Designing a minibinder for L-2,4-diaminobutyric acid acetyltransferase

The target was L-2,4-diaminobutyric acid acetyltransferase from Planctomycetaceae.

Target sequence: MVSDHSFEPHVRRPCVDDASEMWRVVAESGVLDCNSPYLYLLLCRHFRETCLVAEHGNQIVGFVSGYRLPEAGNTLFVWQIGVSPSAQRRGVASRLLHHLVQQCRQSCLEFVEATVSPSNTASRRLFHSLARTLNVPLTETTGFEQKHFPVPSDANATPHEAEPLLRLGPLT

Starting binder sequence: MESRKERLARLIDKYEQNPQLDEAAKERLDDMGDDVDAWWWLDPDENPDARAVLERGFELIEEFERKLAQ

A model of the two together, with the target as the first chain:
Amino acid sequence: MVSDHSFEPHVRRPCVDDASEMWRVVAESGVLDCNSPYLYLLLCRHFRETCLVAEHGNQIVGFVSGYRLPEAGNTLFVWQIGVSPSAQRRGVASRLLHHLVQQCRQSCLEFVEATVSPSNTASRRLFHSLARTLNVPLTETTGFEQKHFPVPSDANATPHEAEPLLRLGPLT
Amino acid sequence: MESRKERLARLIDKYEQNPQLDEAAKERLDDMGDDVDAWWWLDPDENPDARAVLERGFELIEEFERKLAQ
Repeated sequence: MVSDHSFEPHVRRPCVDDASEMWRVVAESGVLDCNSPYLYLLLCRHFRETCLVAEHGNQIVGFVSGYRLPEAGNTLFVWQIGVSPSAQRRGVASRLLHHLVQQCRQSCLEFVEATVSPSNTASRRLFHSLARTLNVPLTETTGFEQKHFPVPSDANATPHEAEPLLRLGPLT
Repeated sequence: MESRKERLARLIDKYEQNPQLDEAAKERLDDMGDDVDAWWWLDPDENPDARAVLERGFELIEEFERKLAQ
């Protein structure tokens, strides 16, 4: 329930004008894979049904992006969840994820998937919480292996971690 | 008025910035903060997992308070 003086960003579907701030959230994280700004324009134009932004004080403070699998439209793949440092640890990521799933359940959703590296314990906790809240199984299988990611061009750069596949469901 | 989860989050942030705590203590606080975030929107009066997160969180804060008071 809402408490007095609580931080409560407004969650809504993105529009094209939000793309640059979504990109900024990723760039400022230092830990998320930073995509071309053009990708966020495409997400906001073509994937609005499976993306959400969190807005506070006329600024985007977080977002979730995803898409329904093209050949398994009852499965939502969650791509990125990003939260600005100033808004972290106030439930923004959890709210975005839960809201997205509830929104997508309005049109035949059976599974939620994501690939999450072993070291990303925050995201793993989010999906565990979601599975418990929905009272559904959570399974982990091979997703993307380290060899599927490019070898860093800088010899001092750390190779990309493998990203096992987390799968929640069936929701029905 | 500050809710229990808001107070816990604030205390976690306070102790993570305390230079007297070592890296292991900061990792425990970071893990706790991630749990608070993951269960944030669930009512602890109706959800035992959310309640357990709050209880473990305040127990952790009390542990650090005792440690630093010595």

All structures and outcomes here were computed, so each verdict reflects a predicted interface and not a measured affinity.

The first mutant carried the binder changes Glu6Asp/Glu59Ala. Glu6, in helix 1, lay against target Ser6, while Glu59, in helix 3, had no lasting target contact. Predicted binding was essentially unchanged, and the starting design remained the parent sequence. The shorter Asp6 only grazed target His5 and Ser6, while binder Asp34 gained a salt bridge to target Arg125.

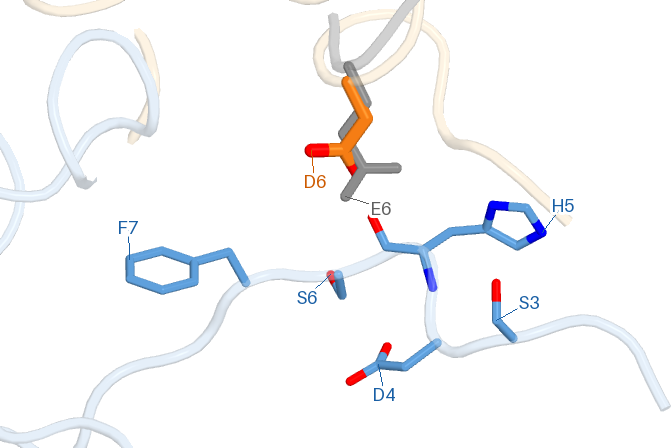
Glu6Asp near target His5 and Ser6, with the old side chain gray, the new one orange and target residues blue. Each close-up shows one of several predicted models, with close polar atoms joined by dashes; the text counts only contacts that most of the models share.

Next came Ala9Gly/Asp34Thr/Trp40Gly/Trp41Tyr. Ala9 in helix 1 brushed target Arg89, Asp34 in helix 2 met target Ala122, and the two loop tryptophans covered target Arg90, Gly91, Ser94 and Arg95. Predicted binding improved, and this became the parent sequence. Thr34 added contact with target Arg125, while Tyr41 reached target His98 and hydrogen-bonded to target His99. Removing the bulk at position 40 may have let the tyrosine settle there, though no change was tested alone.

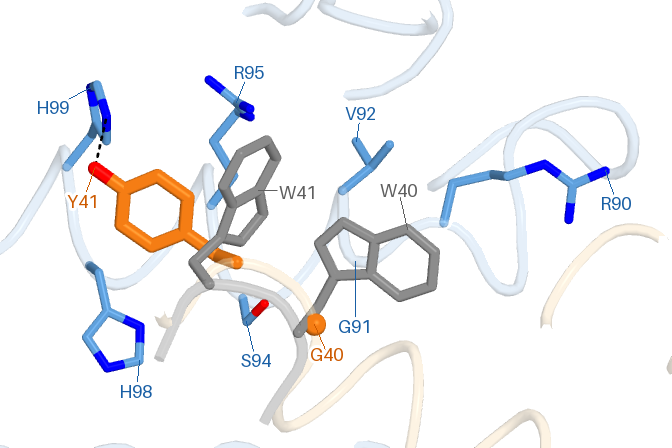
Trp41Tyr and Trp40Gly beside target Gly91, Ser94, Arg95, His98 and His99.

In Glu6Asp/Arg10Ile, both in helix 1, the old glutamate touched target Ser6 and Phe7 and sat near target Glu8, while the arginine skimmed target Arg90. The pair was predicted to stabilize the complex greatly and was kept. Asp6 retained a hydrogen bond to the target Phe7 backbone and added contact with target Arg90, which Ile10 hardly touched. Binder Lys5 gained hydrogen bonds to the target backbone at Phe7 and Arg90. The shorter acid may have eased repulsion from target Glu8, a strain not seen in the starting design.

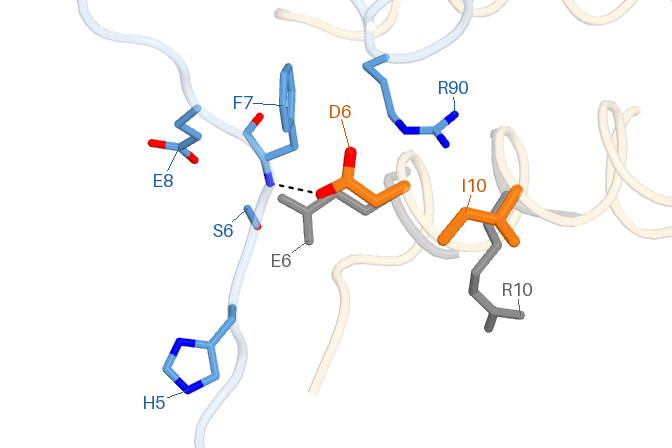
Glu6Asp and Arg10Ile with target Ser6, Phe7, Glu8 and Arg90.

Gly9Ala/Ile10Arg restored two original residues at positions that lightly touched target Arg90. Predicted binding was reduced, so the parent sequence stood. Ala9 pressed against target Arg90, and Arg10 had no steady partner. The added methyl group may have hindered the helix's approach, or the positive charge may have been unwelcome.

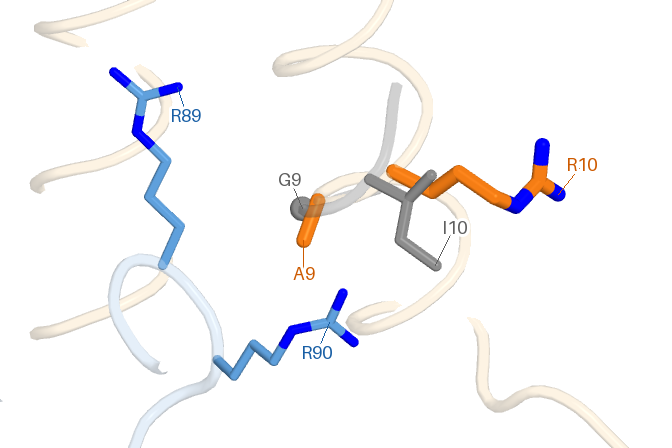
Gly9Ala and Ile10Arg near target Arg89 and Arg90.

Lys5Leu/Asp49Trp replaced the lysine bonded to the target backbone and a helix 3 aspartate paired with target Arg132. This mutant was expected to hurt binding severely and was dropped. Leu5 lost the hydrogen bonds, and Trp49 lay against target Arg132 without a salt bridge. Hydrophobic contact apparently could not replace these polar links.

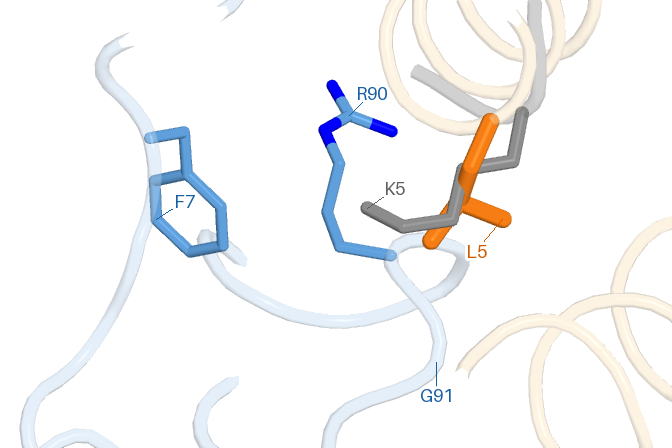
Lys5Leu beside target Phe7, Arg90 and Gly91.

Ser3Thr/Asp6Ala altered a serine in the N-terminal loop that touched target Ser6, and the aspartate bonded to target Phe7. Predicted binding fell sharply, and neither change was kept. Thr3 grazed target His5, Ala6 met target Asp4, and binder Lys5 lost its hold on the target backbone. Asp6 may therefore have helped position its neighbor.

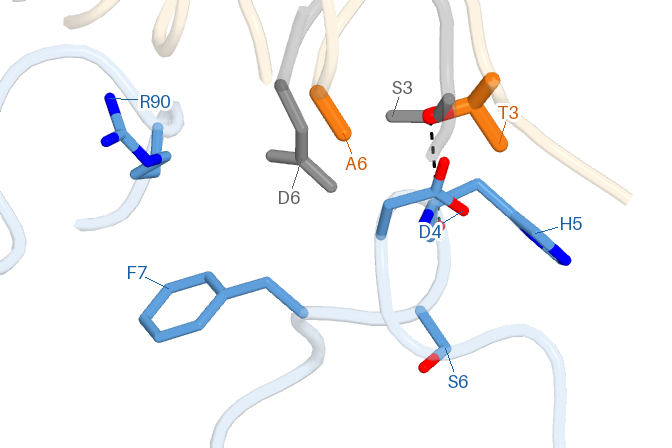
Asp6Ala and Ser3Thr with target Asp4, His5, Ser6 and Phe7.

Ile10Arg/Glu59Ala changed one residue at the edge of target Arg90 and another outside the interface. Predicted binding improved, making this the parent sequence. Arg10 still only brushed target Arg90 and Ala59 found no partner, so the contacts did not explain the gain. The result did suggest that Gly9Ala had been the liability in Gly9Ala/Ile10Arg.

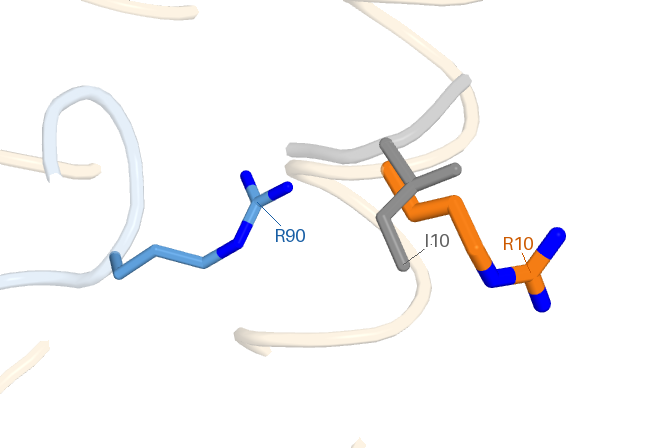
Ile10Arg next to target Arg90.

Ser3Gln/Glu16Lys/Trp39Phe/Tyr41Phe spanned the interface. Ser3 skimmed target Ser6, Glu16 in helix 1 paired with target Arg89, Trp39 in helix 2 covered target Ser129 and Arg132, and Tyr41 lay along target Ser94, Arg95, His98 and His99. The set was predicted to destabilize the complex strongly and was discarded. Gln3 gained hydrogen bonds, but Phe39 lost target Arg132 and Phe41 lost target His99. Lys16 put a positive charge beside target Arg89, which also lost its bridge to binder Asp30, so repulsion plausibly contributed.

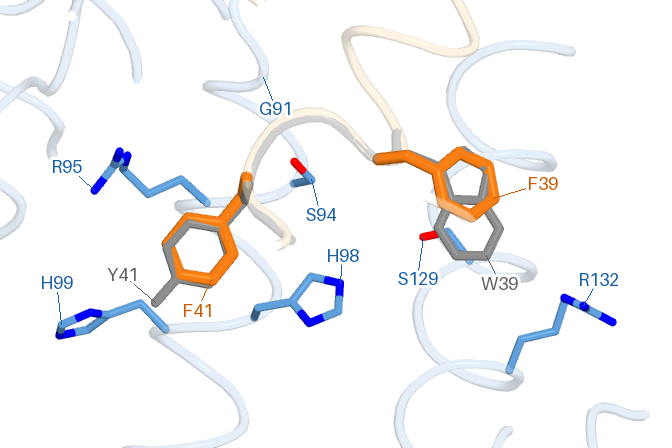
Tyr41Phe and Trp39Phe with target His98, His99, Ser129 and Arg132.

Asp13Ala/Val36Asn replaced a helix 1 acid bridging target Arg89 and Arg90, and a helix 2 valine resting on target Arg89. Predicted binding was greatly reduced, and the parent sequence stayed. Asn36 hydrogen-bonded to the target Arg89 backbone, but Ala13 made no steady contact, and binder Gly9 lost its backbone bond to target Arg90. The missing salt bridges probably outweighed the new contacts.

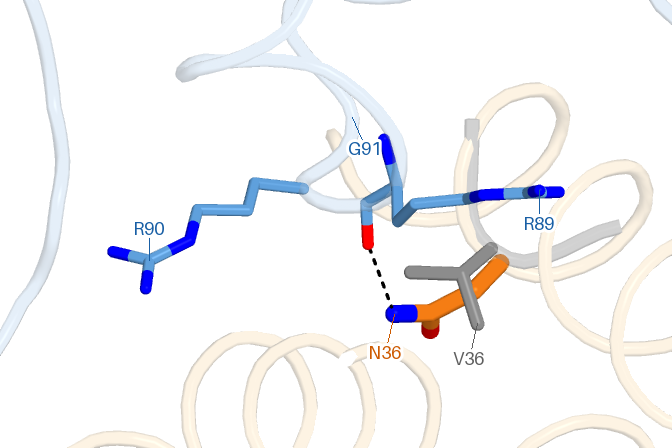
Val36Asn beside target Arg89, Arg90 and Gly91.

In Met1Arg/Asp37Thr/Tyr41Asp/Leu42Gln, the old Met1 brushed the target's N-terminus, and Asp37 in helix 2 hydrogen-bonded to the target backbone at Arg89, Arg90 and Gly91. In the following loop, Tyr41 lay against target His98 and His99, and Leu42 against target Thr133. The combination was expected to hurt badly and was rejected. The binder could not be placed reliably, so any explanation is tentative, but threonine would poorly mimic a carboxylate accepting backbone hydrogen bonds.

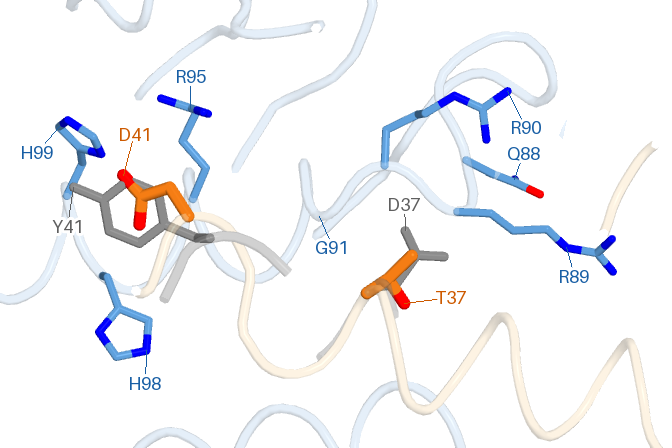
Asp37Thr and Tyr41Asp overlaid on the parent pose, near target Arg89, Arg90, Gly91 and His98.

Gly33Glu/Leu42His changed a helix 2 glycine that grazed target Arg89 and the leucine on target Thr133. Predicted binding dropped steeply, and the mutant was set aside. No dependable binding mode emerged, leaving crowding at position 33 and lost hydrophobic contact at position 42 as guesses.

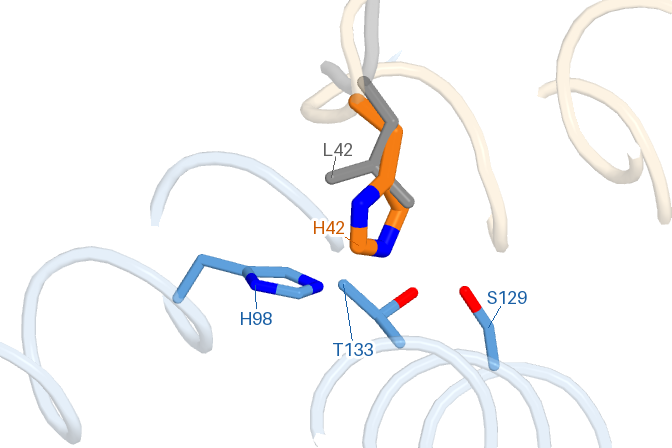
Leu42His overlaid on the parent pose, with target His98, Ser129 and Thr133.

Met1His/Leu42Lys exchanged the same leucine and the methionine near the target's N-terminus. It was predicted to destabilize the complex markedly and was not kept. His1 engaged target Val2 and His5, and Lys42 still touched target Thr133, but binder Tyr41 lost contact with target His99 and its backbone bond to target Ser94. A charge at position 42 may have unsettled the loop.

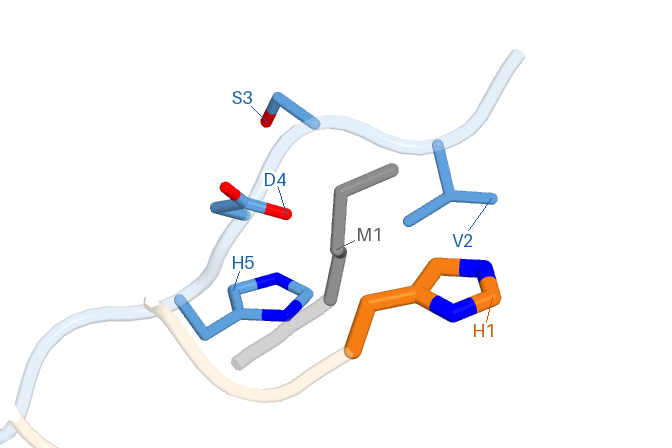
Met1His beside target Val2, Ser3, Asp4 and His5.

Val36His/Asp49Glu enlarged the valine on target Arg89 and the acid paired with target Arg132. Predicted binding was much reduced, leaving the parent sequence in place. His36 bonded to the target Arg89 backbone and Glu49 kept the salt bridge, yet binder Lys5 lost its bonds to target Phe7 and Arg90. The larger side chains may have shifted the whole binder.

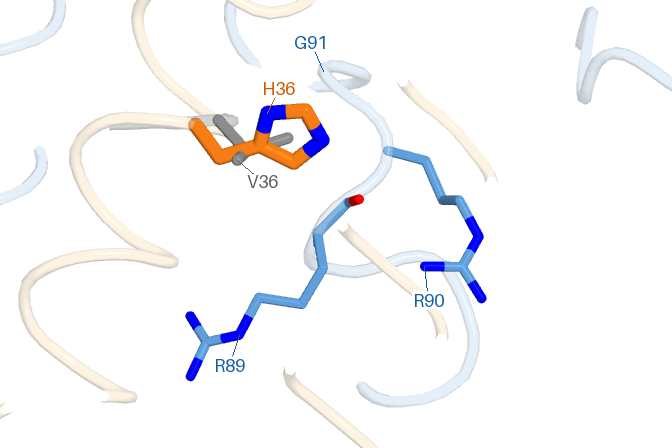
Val36His with target Arg89, Arg90 and Gly91.

Met1Tyr/Glu2Arg altered two terminal residues that lightly touched target His5. The pair was expected to hurt binding and was left out. Tyr1 had no stable contact, Arg2 paired with target Glu8 but approached target Arg95, and binder Tyr41 lost target His99. Repulsion between the arginines may have offset the new bridge.

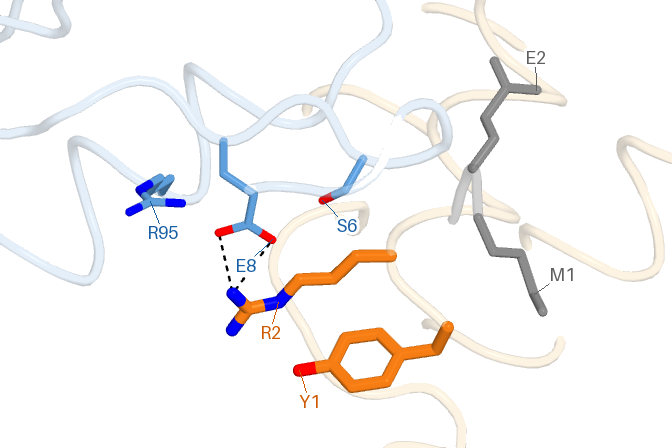
Glu2Arg and Met1Tyr near target Ser6, Glu8 and Arg95, with the parent binder overlaid on the new pose.

Ile12Trp/Asp37Glu/Ala38Phe/Leu42Ser replaced the helix 1 isoleucine on target Arg89, the aspartate gripping the target backbone, the helix 2 alanine against target Arg125, and the leucine on target Thr133. Predicted binding was severely reduced, and the changes were discarded. There was no trustworthy pose to inspect, though three larger side chains may have overfilled a close-fitting interface.

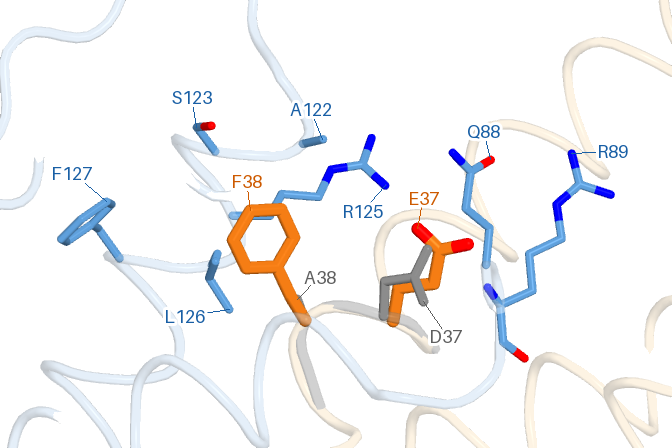
Asp37Glu and Ala38Phe overlaid on the parent pose, near target Arg89, Ala122, Arg125 and Leu126.

The best design was the parent sequence established by Ile10Arg/Glu59Ala, with predicted binding far above the start and a confidently modelled interface. With Arg10 restored, its net changes were Glu6Asp/Ala9Gly/Asp34Thr/Trp40Gly/Trp41Tyr/Glu59Ala.

Final binder sequence: MESRKDRLGRLIDKYEQNPQLDEAAKERLDDMGTDVDAWGYLDPDENPDARAVLERGFALIEEFERKLAQ

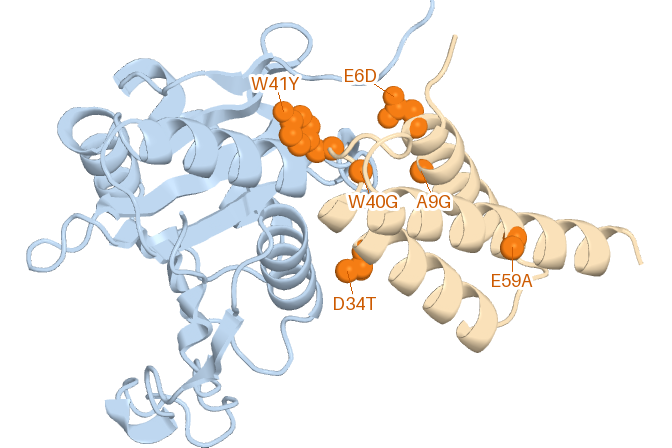
The final complex, with the target pale blue, the binder pale orange and side chains that differ from the start as orange spheres.

The predictions favored a binder that met this target's arginines with acids: Asp13, Glu16 and Asp30 around target Arg89, Asp13 also at target Arg90, Asp31 and Asp35 at target Arg125, and Asp49 at target Arg132. They also favored binder Lys5, Asp6 and Asp37 as hydrogen-bond partners for exposed target backbone, small residues at binder positions 9, 38 and 40, and packing from binder Thr34, Trp39, Tyr41 and Leu42 against the target helices. Because changes came in groups, these individual preferences remain inferences. The predictions argued against removing or reversing the salt-bridging acids, placing polar residues at binder position 42, or adding bulk at binder positions 36 to 38.